Mutational analysis of a minibinder against a Thermocladium Roadblock/LAMTOR2 domain protein

The target was the Roadblock/LAMTOR2 domain-containing protein from Thermocladium.

Target sequence: MAVSAKLDAVLDGLLRDLGGDGIGAILVRRDGLPVAQRFPPNIDTKTVAALSMLAAGALRRLGTDSKLGDLEYALIHYTGYMAYLDYVTPDIALVTVVNRNANLGLLLLLADQYINQIKQAMSIQ

Starting binder sequence: SPLREKLLDAAHRGIRAVMAAEDGEDEQKRNGPDPEIQAQIEANKPKFYSYIAQVMEILAKMAAQQ

Structure prediction before any mutation:
């Protein structure tokens, strides 16, 4: 199975395990290039990738310039949704979007478990 | 749309500017301070913030067209 197909299957599994609360997920390089995505068809995933990585860059500057350290993850609460950004490697991030009322503990657990599957699919230790 | 392409271009330029600043900082951590590298870092920081401002302006234009 091609790496892209394996990554698509991993994202499908993540959203399935989140049940009805999983809205979408995107695997994106630090430079803004989307690697894999699973969002409803009305979502412009290239724009989501670019804006997410631009925002992550600002968060990294905040940590560096204020001497707070490196960005490890970000959880963002919107009025209708939560977005969780977690790094697979320093150069690759997984962004998962769920309904606002989703179980946060489950989201964090599943993101970690599926990051391991992403690493395996990309042959990363 | 022309605005969407400008948005993506501005966003990617901003990402490249912040990555260039970070690459310079990482090199100085490894190899010690270098005035030429520090100058590159300081040049890329305002570029990054300028591209953020451009993205915000473009997003405002897109919202006004809705």
């Amino acid at each position: 199975m091609a790496v892209s197909a394996k990554l698509d299957a991993v994202l499908d599994g993540l959203l399935r395990d989140l049940g009805g609360d999983g809205i979408g997920a995107i695997l994106v390089r630090r430079d803004g290039l989307p690697v894999a995505q699973r969002f409803p068809p009305n979502i412009d995933t290239k724009t989501v990738a670019a804006l997410s990585m631009l925002a992550a860059g600002a968060l990294r500057r905040l940590g560096t310039d204020s001497k707070l350290g490196d960005l490890e993850y970000a959880l963002i609460h919107y009025t209708g949704y939560m977005a969780y950004l977690d790094y697979v490697t320093p150069d690759i991030a997984l962004v998962t979007v769920v309904n606002r009322n989703a179980n946060l503990g489950l989201l964090l657990l599943l993101a970690d478990q599926y990051i391991n599957q992403i690493k395996q699919a990309m042959s990363i230790q | 749309s022309p605005l969407r392409e400008k948005l993506l271009d501005a966003a990617h330029r901003g990402i490249r500017a912040v990555m260039a600043a970070e690459d310079g900082e990482d090199e100085q951590k490894r190899n010690g301070p270098d005035p030429e590298i520090q100058a590159q870092i300081e040049a890329n920081k305002p570029k990054f913030y300028s591209y953020i401002a451009q993205v915000m302006e473009i997003l405002a234009k897109m919202a006004a067209q809705q």

All structures and binding effects described here are model predictions, and experiments might show otherwise.

(1) H12→G, in helix 1 of the binder, was predicted to be strongly deleterious. The histidine had only grazed target D31, G32 and A50, yet the variant could not be placed reliably on the target. Glycine may have both removed a useful contact and destabilized the helix. The starting design remained the incumbent.

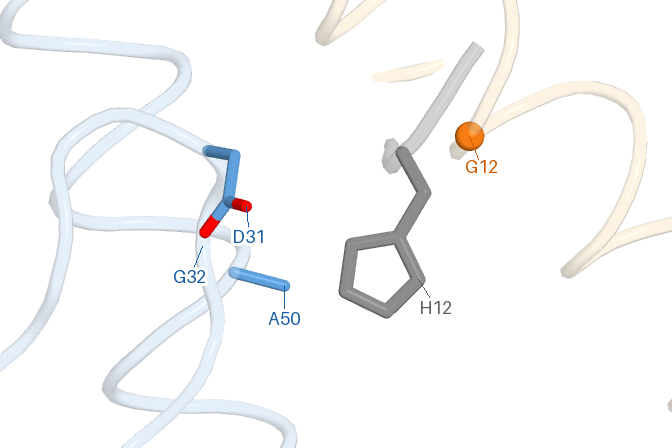
H12→G overlaid on the earlier pose near target D31, G32 and A50, with the old side chain gray, the new one orange and target residues blue. Only one of the repeated predictions is pictured each time, with dashes for its possible hydrogen bonds; the text counts only contacts that most of the models share.

(2) E22→D, also in helix 1, gave a large predicted loss. The glutamate had formed salt bridges with target R30 and R60 and rested against R60, whereas the variant had no dependable binding mode. Aspartate keeps the charge but is one methylene shorter, suggesting that side-chain geometry also mattered.

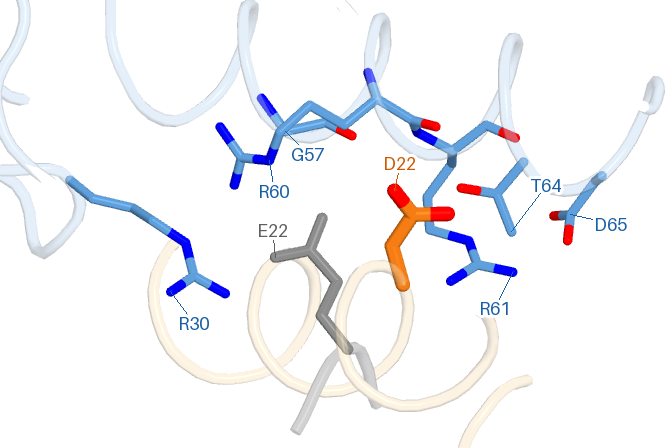
E22→D overlaid on the earlier pose, with target R30, R60, R61 and nearby residues.

(3) F48→N, in binder helix 2, underperformed badly in silico. The aromatic ring had lain across target L54, G57, A58 and R61, and without it the model found no convincing complex. A small polar amide was probably a poor cover for this largely nonpolar helical surface.

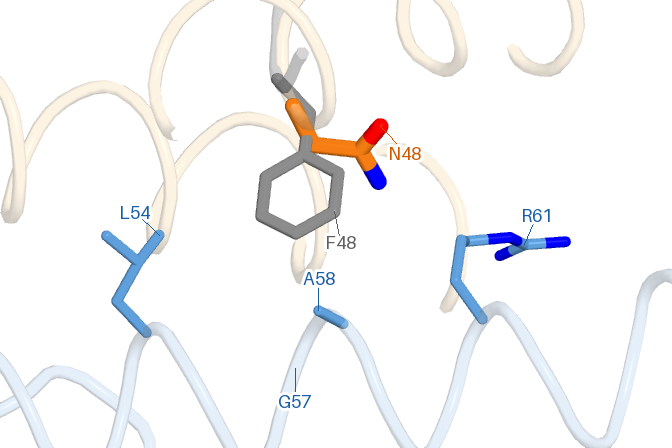
F48→N with target L54, G57, A58 and R61.

(4) E25→L, in helix 1, was expected to give a weaker binder. The glutamate had paired with target R61, despite lying near the like-charged target D65, while leucine merely brushed target T64. Packing of binder V18 on target R61 and binder F48 on target G57 also disappeared. The salt bridge apparently outweighed any relief from charge repulsion.

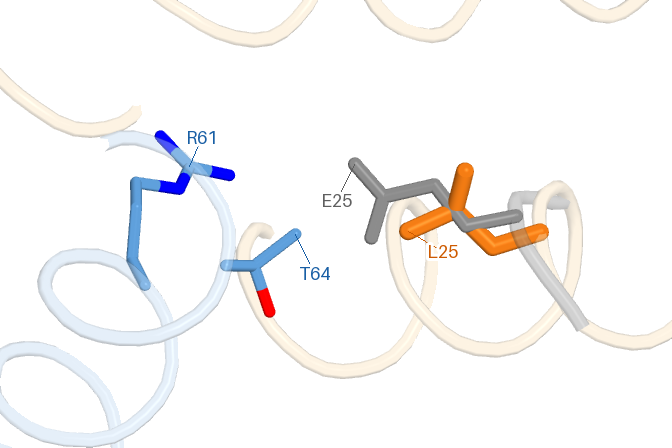
E25→L with target R61 and T64.

(5) L7→S, early in helix 1, was predicted to be deleterious. Leucine had made marginal contact with target T47, and serine made no lasting contact. So small a change at the interface explained little, although serine's lower helix propensity may have contributed.

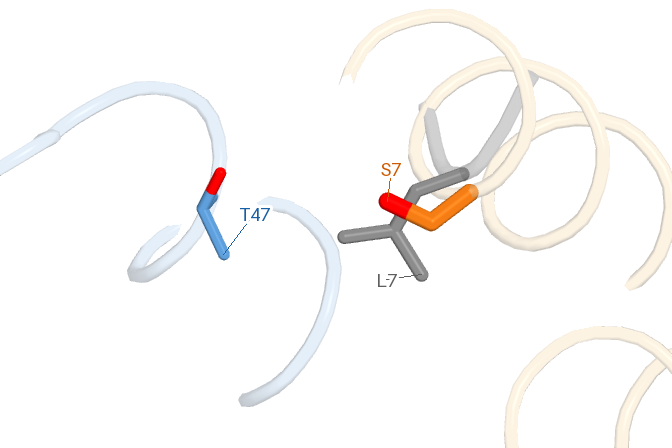
L7→S with target T47.

(6) P46→A, in helix 2, produced a large predicted gain. Neither residue touched the target consistently, but the neighboring binder K45 now packed against target R61. Proline lacks a backbone NH and constrains a helix, so alanine plausibly let this segment settle more favorably. The variant became the incumbent.

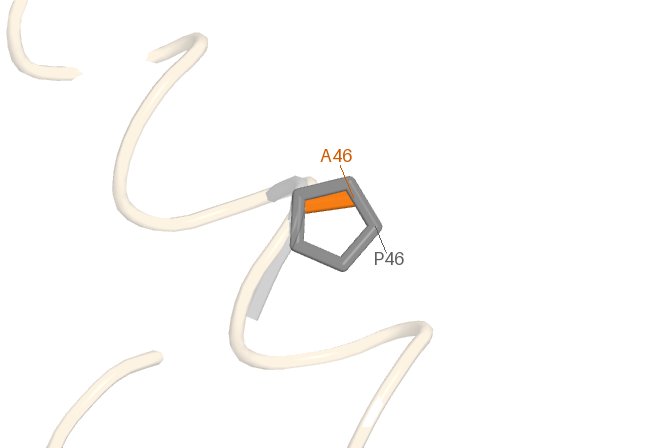
P46→A, with no target residue close enough to be drawn.

(7) With I58→T, farther along helix 2, the design underperformed the new incumbent in silico. Neither side chain had a persistent target contact, so the interface offered no explanation. The smaller, more polar threonine may have weakened the binder's own packing.

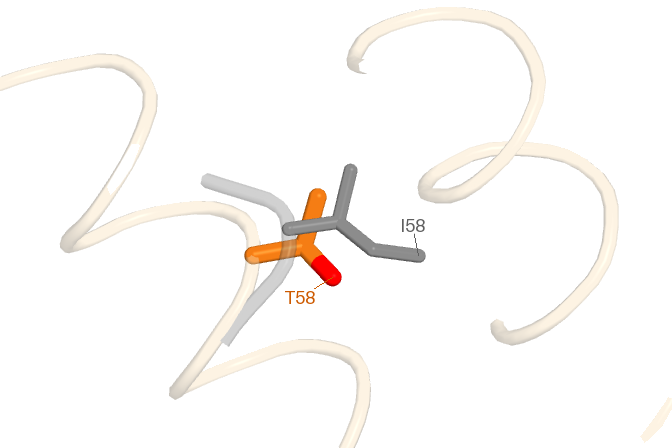
I58→T, with no target residue close enough to be drawn.

(8) E22→S was expected to yield a much weaker binder. In the incumbent, E22 bridged target R30 and R60; with serine, the binder's placement became uncertain. A short, neutral hydroxyl presumably could not replace a carboxylate extending toward these arginines.

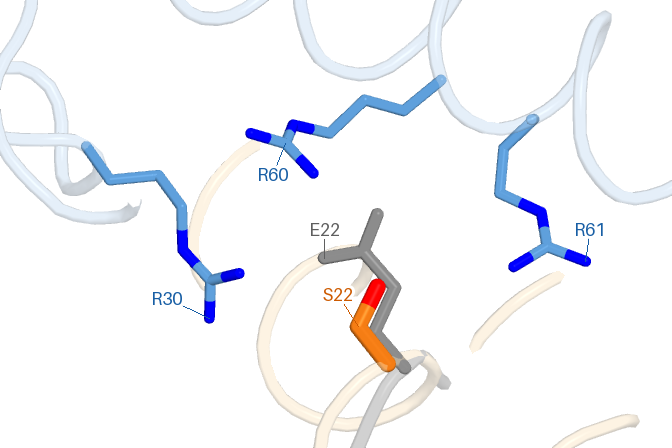
E22→S with target R30, R60 and R61.

(9) M19→Y, in helix 1, was predicted to be neutral. Methionine had packed against target R30 and D31, while tyrosine lay against R30 and R60. The salt bridge to target R30 passed from binder E22 to D23. Binder H12 shifted from target A50 to G32, and binder A11 picked up A50. These exchanges seemingly balanced out, and M19 was retained.

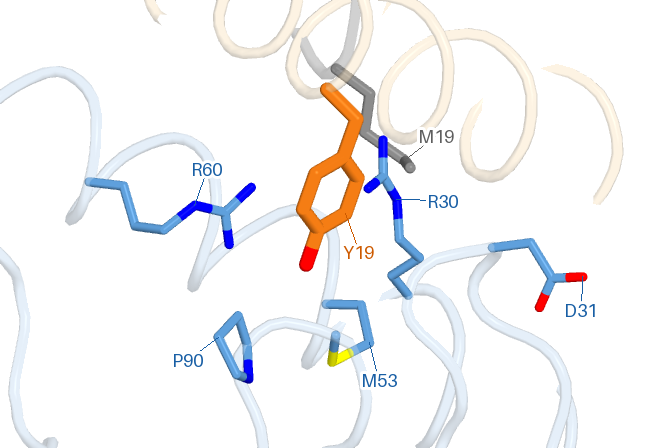
M19→Y with target R30, D31, M53, R60 and P90.

(10) E25→I led to a large predicted loss. Isoleucine barely reached target R61, with which the glutamate had formed a salt bridge. Binder E22 gained a bridge to R61, but binder H12 lost its packing on target A50, as did binder K45 on R61. As with leucine, a hydrophobic side chain appeared unable to stand in for the acid.

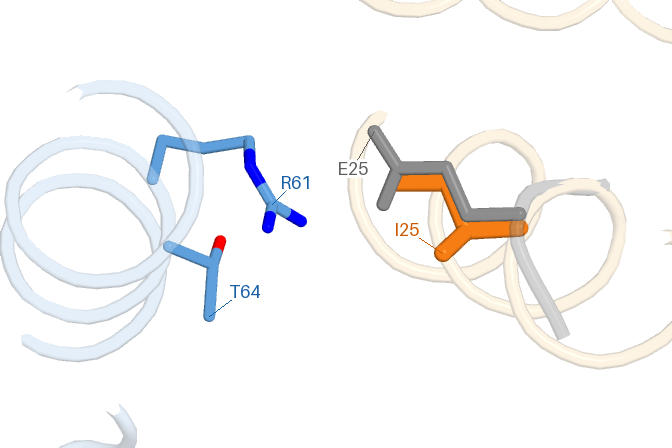
E25→I with target R61 and T64.

(11) E22→A fell far below the incumbent in silico. Alanine could not form the salt bridges to target R30 and R60, and no trustworthy pose emerged. Because alanine favors helices, the lost side-chain interactions were a likelier cause than a disrupted helix.

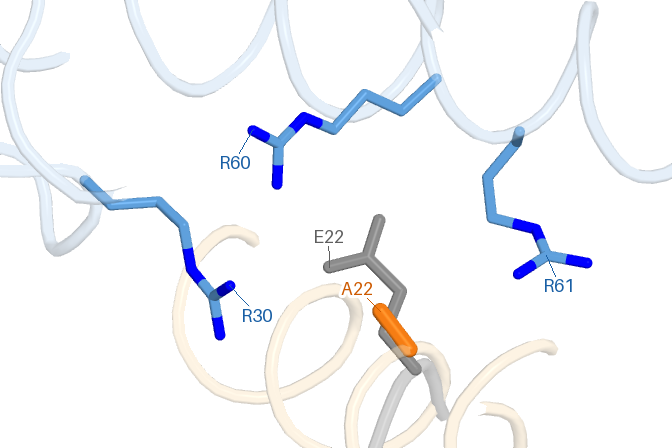
E22→A with target R30, R60 and R61.

(12) V18→N, in helix 1, was predicted to be beneficial. Valine had packed against target G57 and R61, whereas asparagine hydrogen-bonded to the G57 backbone and to R61. Binder Y49 also came to rest against R61. Glycine leaves the target backbone accessible, which probably suited a short amide able to donate and accept hydrogen bonds. This variant, carrying both A46 and N18, became the incumbent.

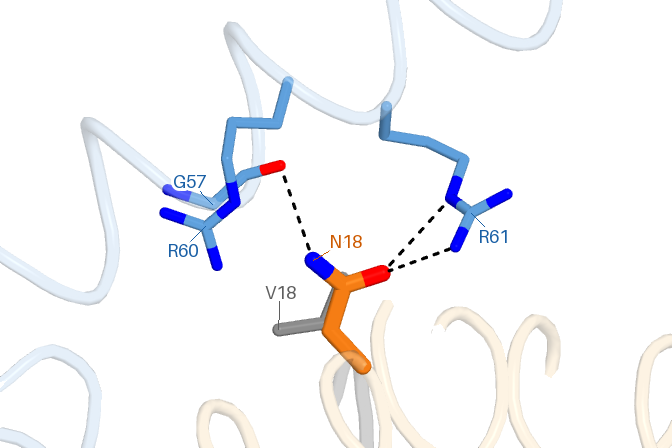
V18→N with target G57, R60 and R61.

(13) E25→K was strongly deleterious in the predictions. The salt bridge to target R61 vanished, lysine found no stable partner even with target D65 nearby, and binder H12 lost its packing on target A50. The result again suggested that this position needed to complement R61 rather than D65.

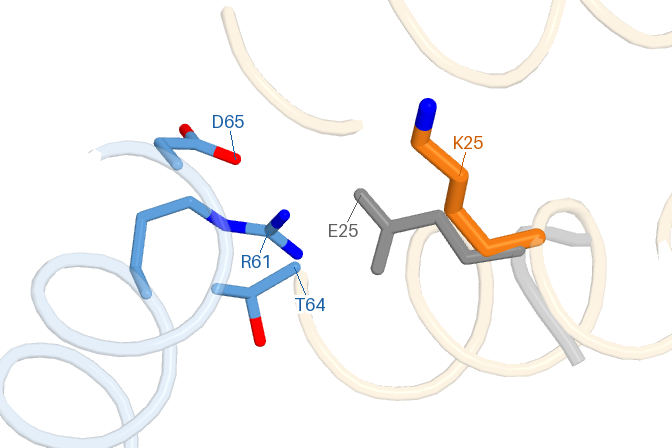
E25→K with target R61, T64 and D65.

(14) A21→S, in helix 1, was expected to make a much weaker binder. Alanine had lightly touched target R61, and serine formed a hydrogen bond to it, so the contacts did not account for the loss. Lower helix propensity or the cost of desolvating the hydroxyl may have exceeded the bond's value.

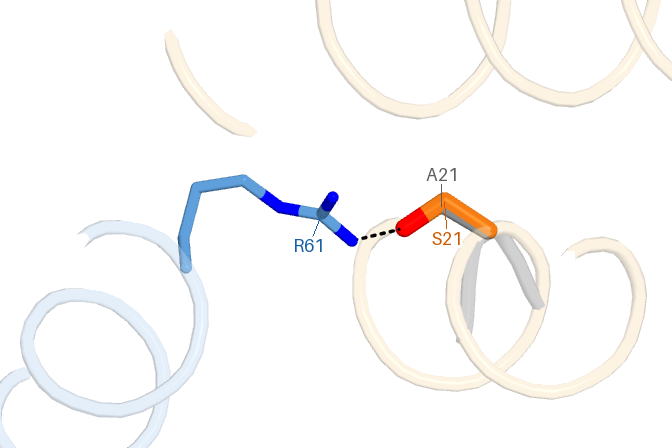
A21→S with target R61.

(15) G14→A, in helix 1, resulted in a predicted loss. Both residues only skimmed target L54, but binder I15 lost its packing on target A50, and binder F48 lost its packing on target L54 and G57. Although alanine usually stabilizes helices, its methyl group may have crowded the surrounding nonpolar contacts.

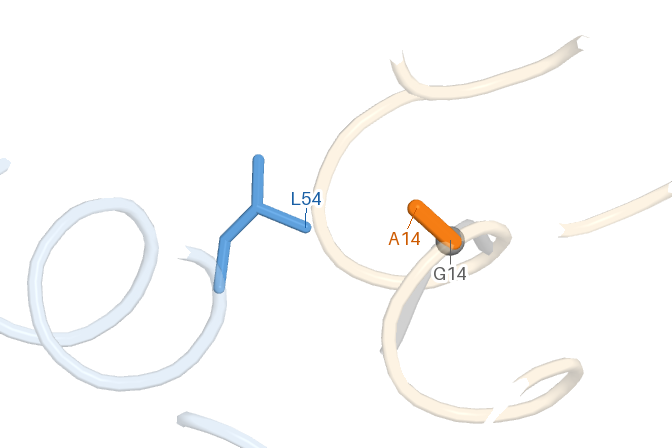
G14→A with target L54.

(16) E22→D, now in the incumbent carrying A46 and N18, again underperformed by a wide margin in silico. This time aspartate kept the salt bridges to target R30 and R60 and added one to R61. The contacts alone therefore did not explain the outcome; the shorter side chain may have reached the arginines only with less favorable geometry.

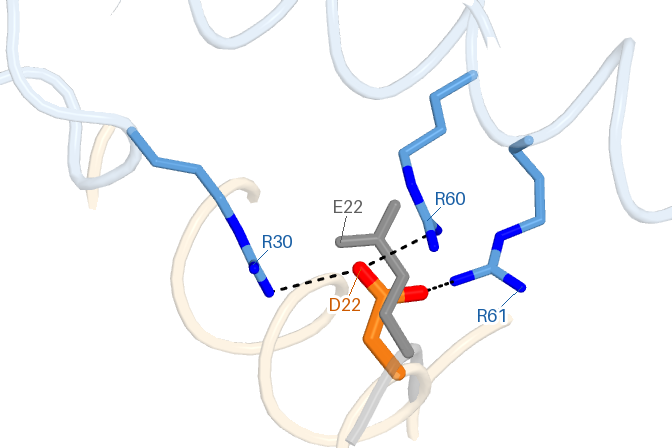
E22→D with target R30, R60 and R61.

(17) F48→L brought a large predicted loss. Phenylalanine had covered target L54, G57, A58 and R61, whereas leucine made only glancing contact with L54 and R61. Packing of binder I15 on target A50 and binder Y49 on target R61 was also lost. Together with the asparagine variant, this suggested that the site needed the ring's broad surface as well as its hydrophobicity.

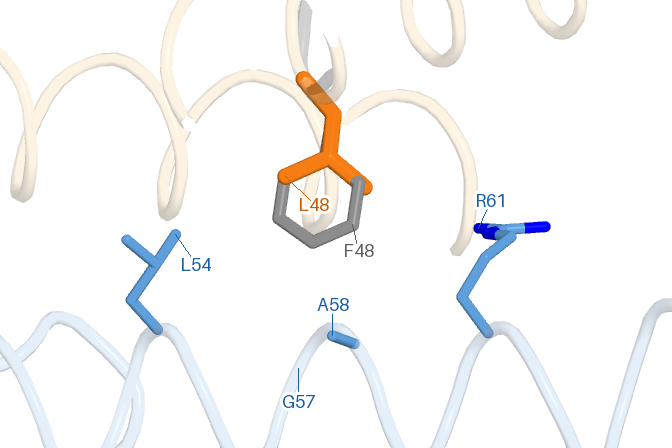
F48→L with target L54, G57, A58 and R61.

The best design was variant 12, which combined P46→A with V18→N. It far outperformed the starting design in silico, and its interface was modelled with confidence.

Final binder sequence: SPLREKLLDAAHRGIRANMAAEDGEDEQKRNGPDPEIQAQIEANKAKFYSYIAQVMEILAKMAAQQ

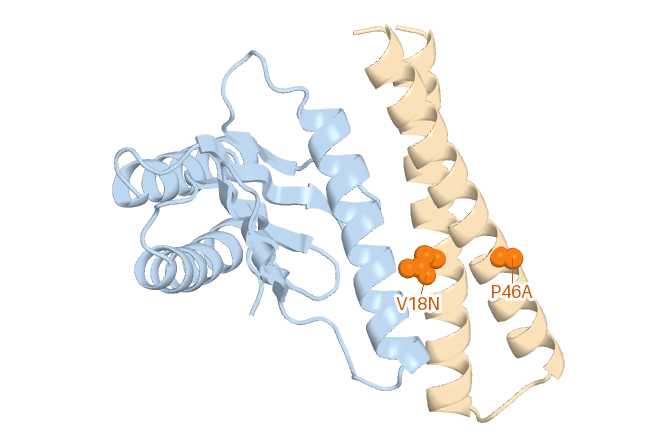
The final complex, with the target pale blue, the binder pale orange and side chains that differ from the start as orange spheres.

Overall, the predictions favored a binder that covered the target's nonpolar helical surface and met the adjacent arginines with well-placed polar groups. The nonpolar cover came from binder F48 over target L54, G57, A58 and R61, supported by binder I15, I52 and V55 around target L54. Position 48 did best with its aromatic ring, position 14 with glycine, and position 12 with histidine against target G32 and A50. Binder I15, I52 and V55 were never varied, so their roles rested on modelled contacts alone, as did those of binder L8 on target T47 and the salt bridges from binder R4 and K45 to target D44 and D65.

On the polar side, the predictions favored glutamate at binder position 22 for target R30 and R60, glutamate at 25 for target R61, and asparagine at 18 for the target G57 backbone and R61. Position 19 tolerated either methionine or tyrosine, and position 46, away from the target, preferred alanine to proline. The predictions disfavored shortening or neutralizing E22, placing a hydrophobic or positive residue at 25, shrinking F48 or H12, enlarging G14, and introducing small hydroxyl side chains at binder positions 7, 21 or 58, even where this added a hydrogen bond.